# Designing a minibinder for the aspartate carbamoyltransferase regulatory chain

How does a small protein hold on to a surface that is part bare backbone, part grease and part charge? This site on the regulatory chain of aspartate carbamoyltransferase offers a strand edge, a neighboring helix with hydrophobic side chains, and polar loops. Burying the oily parts is favorable, but polar groups that lose their water need new partners.

The target sequence: MTHDNKLQVEAIKRGTVIDHIPAQIGFKLLSLFKLTETDQRITIGLNLPSGEMGRKDLIKIENTFLSEDQVDQLALYAPQATVNRIDNYEVVGKSRPSLPERIDNVLVCPNSNCISHAEPVSSSFAVRKRANDIALKCKYCEKEFSHNVVLAN

The starting minibinder: MERIRLNDELLEVKIEDGMIILEFNNRIYIVPPDDDGDVDQLILVFQNPSENPTRYVVVTLLNSEEEEPLGPFFFVENFRSYPILIRARQ

In silico complex, binder last:
């Protein structure tokens, strides 16, 4: 181990590595996107050193790949993240989340009176970037919330 | 506080006063702050025991100097030699 005693995250043979997650956001990604609901080995590195970010989180999911929609939904929390597809210990694909115009099926409307809680419908939010946050407008009740409010729900 | 589903169990995680606080199976695991009072580095491994159809999810909590299991408890992988505090939930 080097003299500086930095933690090292071991390479994986196959799967997904989500790198450059803002420090302390990694657990939120595990929770919100239910990444641990799998039989596969998952590693999370917290508060690791990063050249450009100072500190970062990192998630490795063995034998699992994320869809483009799953990658893009990470932009709510980790807009600078890098999603690496690994095969045979090599990066075979690399993508960055792009904030989509809509986010479906992931979020729950914070308006307790919204019909989306009682009806068999998929959640859907229109996304609008603001100066200091992201606005999420529910398809059903048409109320707009800061992404922070939706995530706290 | 984040709630992470591990099979039929729940891991609760929060960060408070530079500590990483993990609650799992009525145990509380505390990763203390680094020397500057900031959140320390941590590697946490979730792995399901293979070959068991009941599908246990194992949270591995290790001290880096002593990469050994703590009795019936899970381990936090940490390359710093500071002890991990273990406190049972009431």

All structures and binding outcomes here are computational estimates, and none has been measured.

At the start, binder residues L42, L44 and F46 pair backbone to backbone with target residues L46, I44 and I42, while the binder's first strand lies against the target helix. Each variant is built on the running best and compared with it, and its swaps are kept only if it does better.

## 1. N48P and I86S

Should we expect gain, loss or no change from N48P with I86S? A predicted gain. Binder N48 only grazes target D39, whereas proline in this loop rests against target R41, and binder I20 now reaches target L46. Position 86 has no lasting contact before or after. Proline may help by stiffening the loop, but the swaps are not tested separately. Both enter the running best.

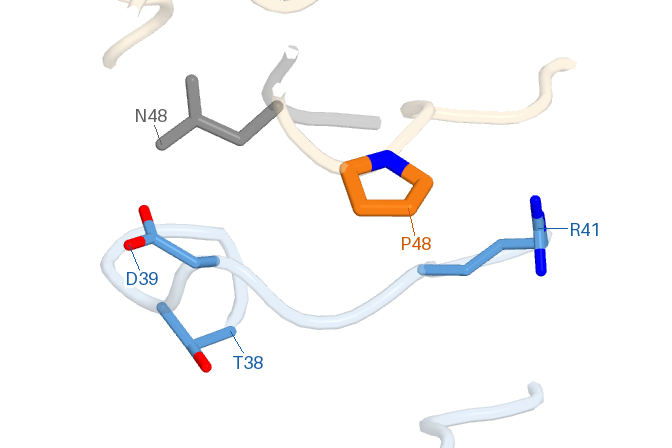
N48P, with the old side chain gray, the new one orange, and target T38, D39 and R41 blue. Only one of the repeated predictions is pictured each time, with dashes for its possible hydrogen bonds; the description keeps to bonds found in a majority of the models.

## 2. E2L and R3Y

If the binder carried E2L and R3Y, would its predicted binding get stronger? No, it would weaken greatly. In the first strand, binder E2 lies against target F27 and forms a salt bridge with target K28, while binder R3 hydrogen-bonds through its backbone to target S31. The variant cannot be placed reliably. Leucine cannot form that bridge, which may contribute.

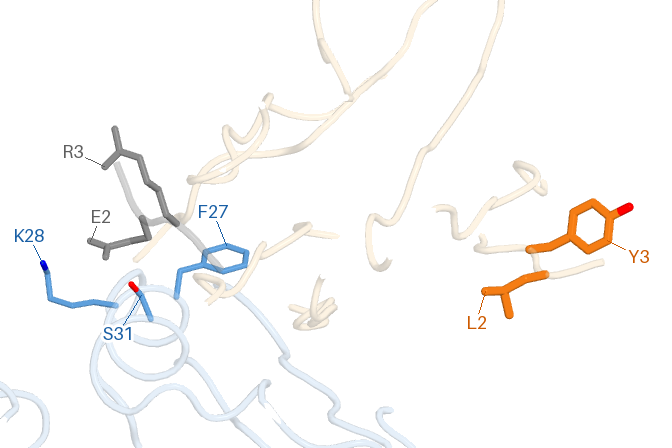
E2L and R3Y laid onto the earlier pose, with target F27, K28 and S31.

## 3. E2K and L44I

True or false: relative to the running best, E2K with L44I would favor binding. False; it is predicted to disfavor binding strongly, and no dependable arrangement emerges. Lysine would put a positive charge near target K28. Isoleucine branches closer to the backbone than binder L44, and may fit poorly against target F27 and I44.

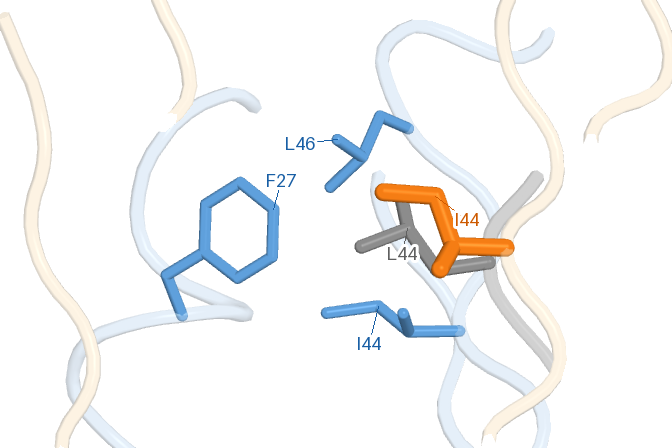
Binder swap L44I with target F27, I44 and L46.

## 4. L42H and N63Y

Gain, loss or no change from L42H with N63Y? A large predicted loss. Binder L42 meets target L46 through both backbone pairing and packing, while binder loop residue N63 only brushes target L7. The variant's placement is uncertain, so we can only infer that polar histidine may suit this oily spot badly.

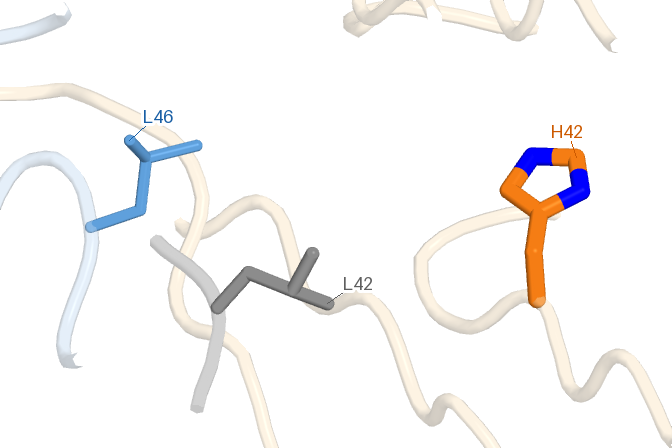
L42H laid onto the earlier pose, with target L46.

## 5. D40A and R55Y

Would D40A and R55Y make the binder hold more tightly? No, its computed binding weakens. Binder A40 gains a backbone hydrogen bond to target N47, which the aspartate only skimmed, and the binder moves, bringing its V39 against target R55 and its Q41 against target N47. However, the binder's own R55 had hydrogen-bonded to the backbone of target T38 and Q40, and tyrosine keeps no stable contact. That loss may outweigh the additions.

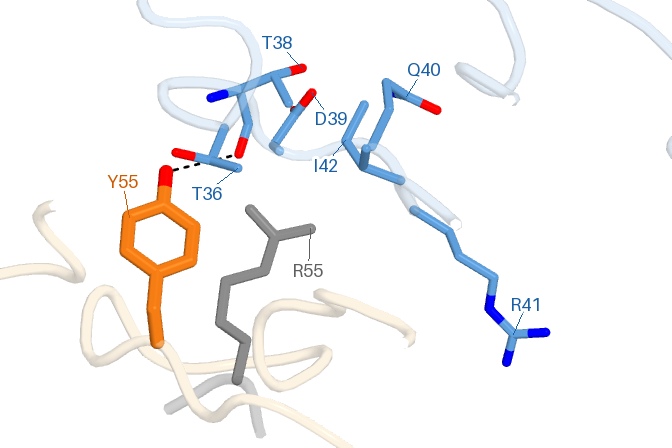
Binder swap R55Y with target T36, T38, D39, Q40, R41 and I42.

## 6. I15V and Q41L

True or false: I15V with Q41L would improve on the running best. False; predicted binding falls sharply. Binder I15, in the second strand, leans on target Q24, and binder loop residue Q41 lightly touches target L46, N47, P49 and R55. Valine shortens one side chain and leucine strips the other of its polar amide, but without a trustworthy model of the complex, the cause stays open.

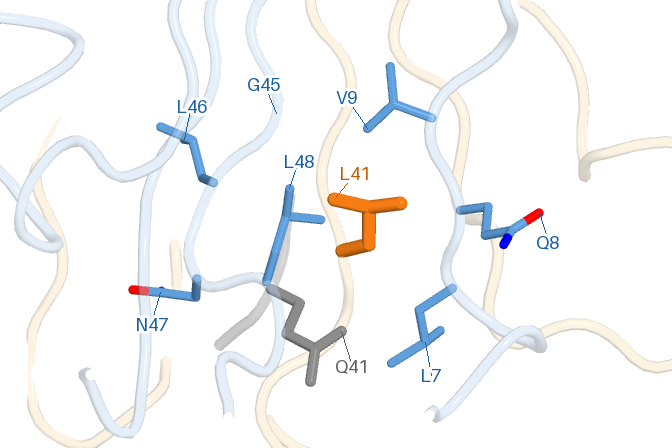
Q41L with nearby target residues, including L46, N47 and L48.

## 7. R5I and F46L

Do R5I and F46L bring gain, loss or no change? A predicted loss. Both positions keep their backbone hydrogen bonds, but isoleucine gives up binder R5's salt bridge with target E37. Binder F46 nestles among target L30, T36 and I42, whereas the smaller leucine lies against target I44. Losing either the charge pair or the ring could explain the decline, despite a new contact between binder P48 and target Q40.

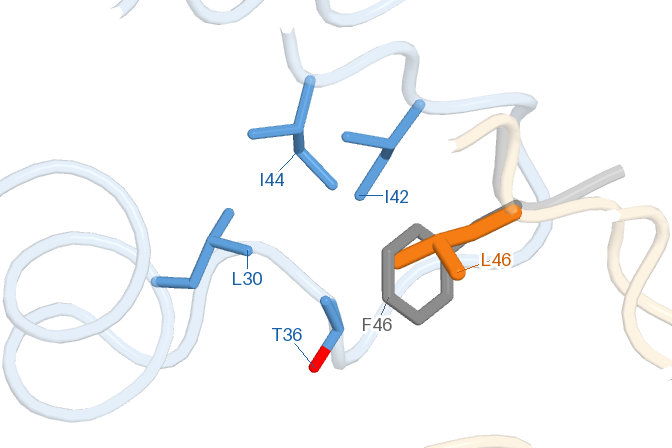
Binder swap F46L with target L30, T36, I42 and I44.

## 8. V39L and L42V

If the binder carried V39L and L42V, would binding strengthen? Yes, it is predicted to. Binder loop position 39 keeps its backbone hydrogen bond to target N47 and transfers its packing from target Q24 to N47. Binder V42 preserves both pairing and packing with target L46.

The binder also resettles, so that its I15 and I20 reach target F27 and its L44 reaches target L46. Enlarging one side chain while trimming the other may let the hydrophobic surfaces close together. Both swaps join the running best.

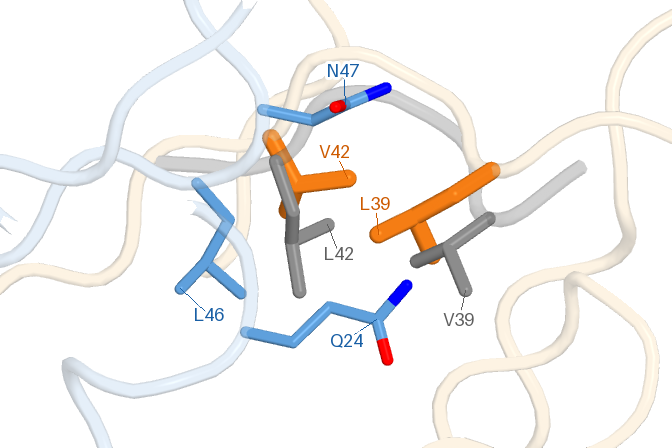
L42V and V39L with target Q24, L46 and N47.

## 9. V45T and S64P

True or false: V45T with S64P would favor binding. False; modelled binding is much weaker. Threonine sits against target R41 as valine did, and binder position 64 goes from no lasting contact to grazing target K6. These local changes explain little. The damage may lie in a repositioning: binder L6 gains target T36, but binder L44 leaves target L46, and binder R55 loses its bonds to the backbone of target T36 and Q40.

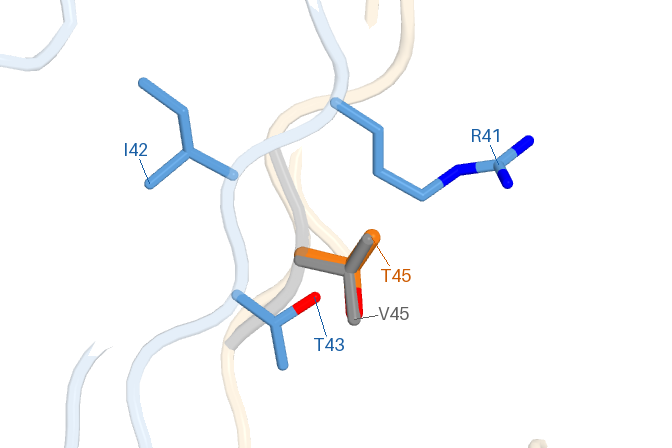
V45T with target R41, I42 and T43.

## 10. L39Y and R55A

Gain, loss or no change from L39Y with R55A? A large computed loss. Tyrosine keeps leucine's contacts with target N47, but alanine loses binder R55's hydrogen bonds to the backbone of target T36, T38 and Q40, and its packing against target D39. The binder shifts and picks up other contacts, while its L44 parts from target L46. Removing this arginine again accompanies a decline, though the bulky tyrosine may share the blame.

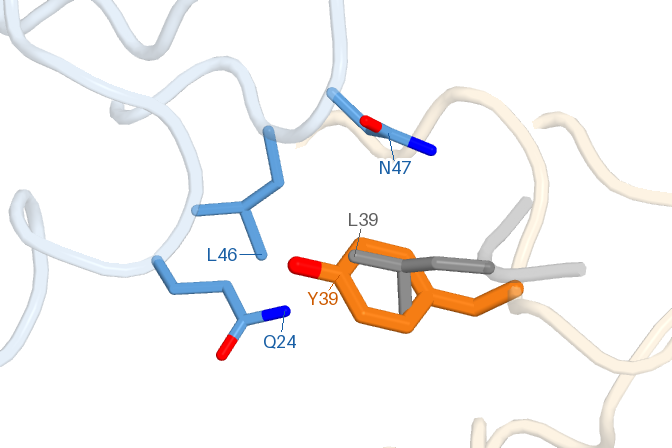
L39Y with target Q24, L46 and N47.

## 11. R3T and F75S

Would binding get stronger with R3T and F75S? No, it is expected to weaken. Binder position 3 keeps its backbone hydrogen bond to target S31, and loop position 75 has no persistent target contact in either form. The binder sits differently, but the contacts do not explain the result.

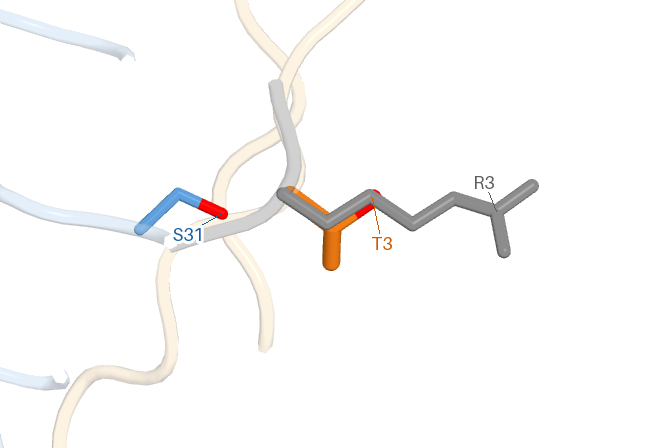
R3T with target S31.

## 12. E2K and F73P

True or false: relative to the running best, E2K with F73P would help binding. False; predicted binding suffers badly, with no reliable placement. Binder E2 touches target F27 and S31 and pairs with target K28, which lysine would probably repel. Binder F73 has no regular contact with the target, although proline there could disturb the binder's fold.

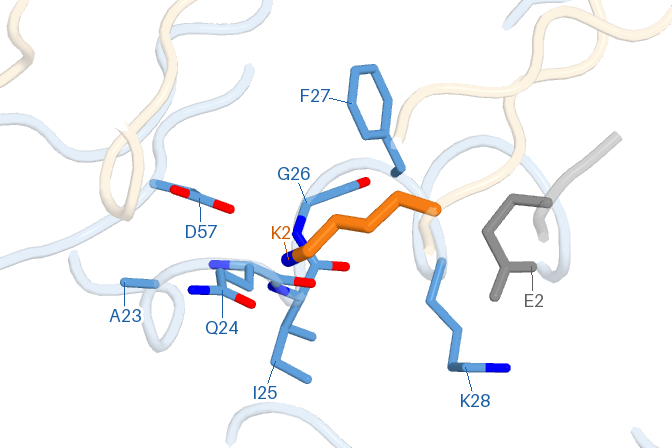
E2K laid onto the earlier pose, with target residues including Q24, F27 and K28.

## 13. P48Q and F73I

Is it gain, loss or no change for P48Q with F73I? A predicted loss. Glutamine gives up proline's packing against target R41 and merely skims target T38 and D39, while binder position 73 stays outside the interface. As the binder moves, it gains some contacts, but its L44, P49 and R55 lose their links to target L46, D39 and T36, respectively. This fits a useful role for proline at 48 without proving one.

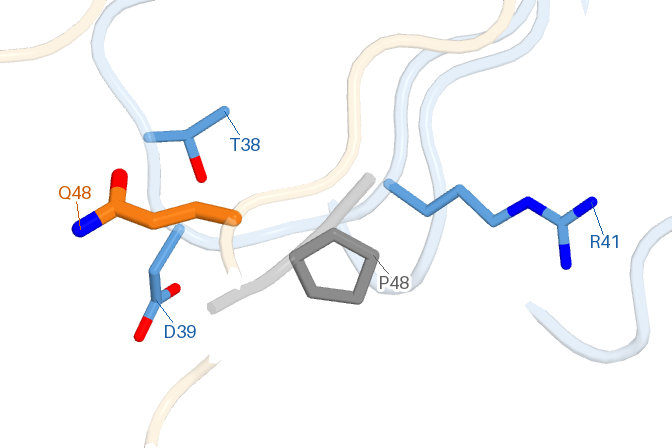
P48Q with target T38, D39 and R41.

## 14. E2L and L44A

If the binder carried E2L and L44A, would it bind more strongly? No, the prediction is far weaker binding, with no convincing bound arrangement. Leucine removes the charge that paired with target K28, and alanine is probably too short to span target F27, I44 and L46 as binder L44 does. Either swap could be costly.

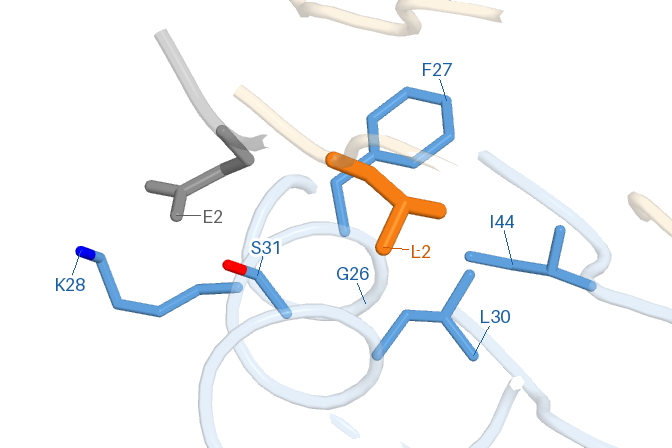
E2L laid onto the earlier pose, with target residues including F27, K28 and S31.

## 15. L44M and F73Y

True or false: L44M with F73Y would favor binding. False; computed binding declines. Methionine keeps the strand pairing and still meets target F27, I44 and L46, and binder position 73 still has no firm contact. Yet the binder moves, and its E2, P49 and R55 lose contacts with target S31, D39 and T36, respectively. A side chain may keep its neighbors and still seat the binder differently.

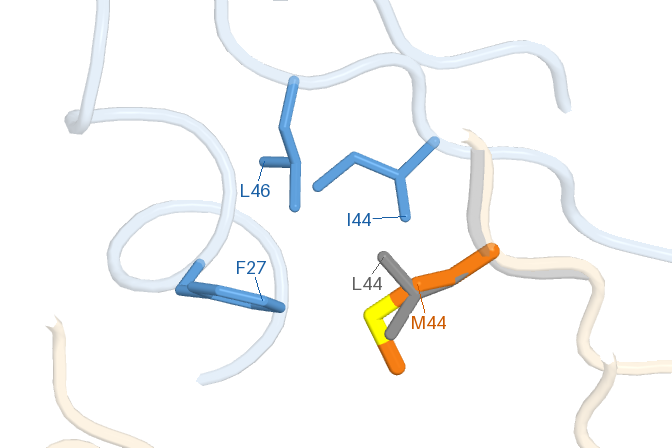
L44M with target F27, I44 and L46.

## 16. R5E and V13M

Gain, loss or no change from R5E with V13M? A large predicted loss. Binder R5 had a backbone hydrogen bond to target T36 and lay against target E37. Glutamate keeps neither contact, perhaps because like charges repel. Binder M13 retains target F27 and adds L30, but binder I4 loses that same L30, suggesting crowding. Binder V42 and L44 also stop packing against target L46.

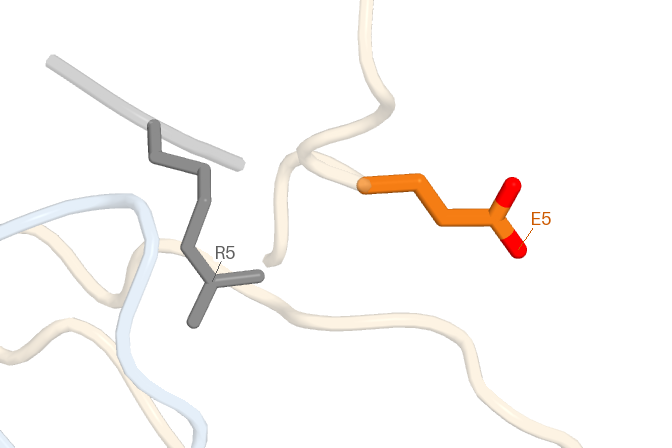
R5E with the old binder laid onto the new pose and no target residue near enough to draw.

## 17. L44Y and F74M

Would L44Y and F74M strengthen binding? No, modelled binding weakens greatly. Tyrosine retains leucine's strand pairing and its neighbors, target F27, I44 and L46, while binder position 74 holds no lasting contact either way. Binder L6 and P48 gain contacts, but binder I15 and I20 come away from target F27, and binder E2 from target S31. The larger ring may wedge the hydrophobic surfaces apart.

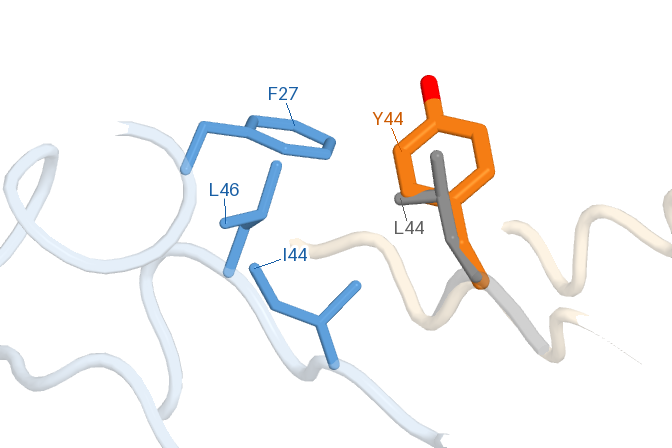
L44Y with target F27, I44 and L46.

## What does this target want?

The best design overall is variant 8, which carries V39L, L42V, N48P and I86S. It is predicted to bind far better than the start, and its interface is modelled with confidence.

Its sequence: MERIRLNDELLEVKIEDGMIILEFNNRIYIVPPDDDGDLDQVILVFQPPSENPTRYVVVTLLNSEEEEPLGPFFFVENFRSYPILSRARQ

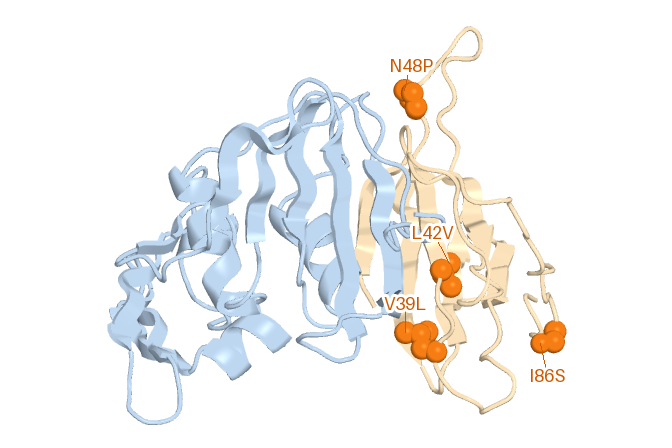
The final complex, with the target pale blue, the binder pale orange, and side chains that differ from the start as orange spheres.

Because the swaps came in pairs, preferences at single positions are inferences. The predictions favor a binder strand paired with the target's edge and bearing well-fitted hydrophobic side chains: valine at 42 together with leucine at nearby 39, leucine at 44, valine at 45 and phenylalanine at 46. Aliphatic binder residues I4, V13, I15 and I20 complete the cover over target F27.

Around this core, the predictions favor binder glutamate at 2 facing target K28, arginine at 5 beside target E37, proline at 48 against target R41, and arginine at 55 hydrogen-bonding to the target's loop backbone. They disfavor removing or reversing those charges, putting polar side chains at binder 42 or 45, and reshaping binder L44, even when its replacement touches the same target residues.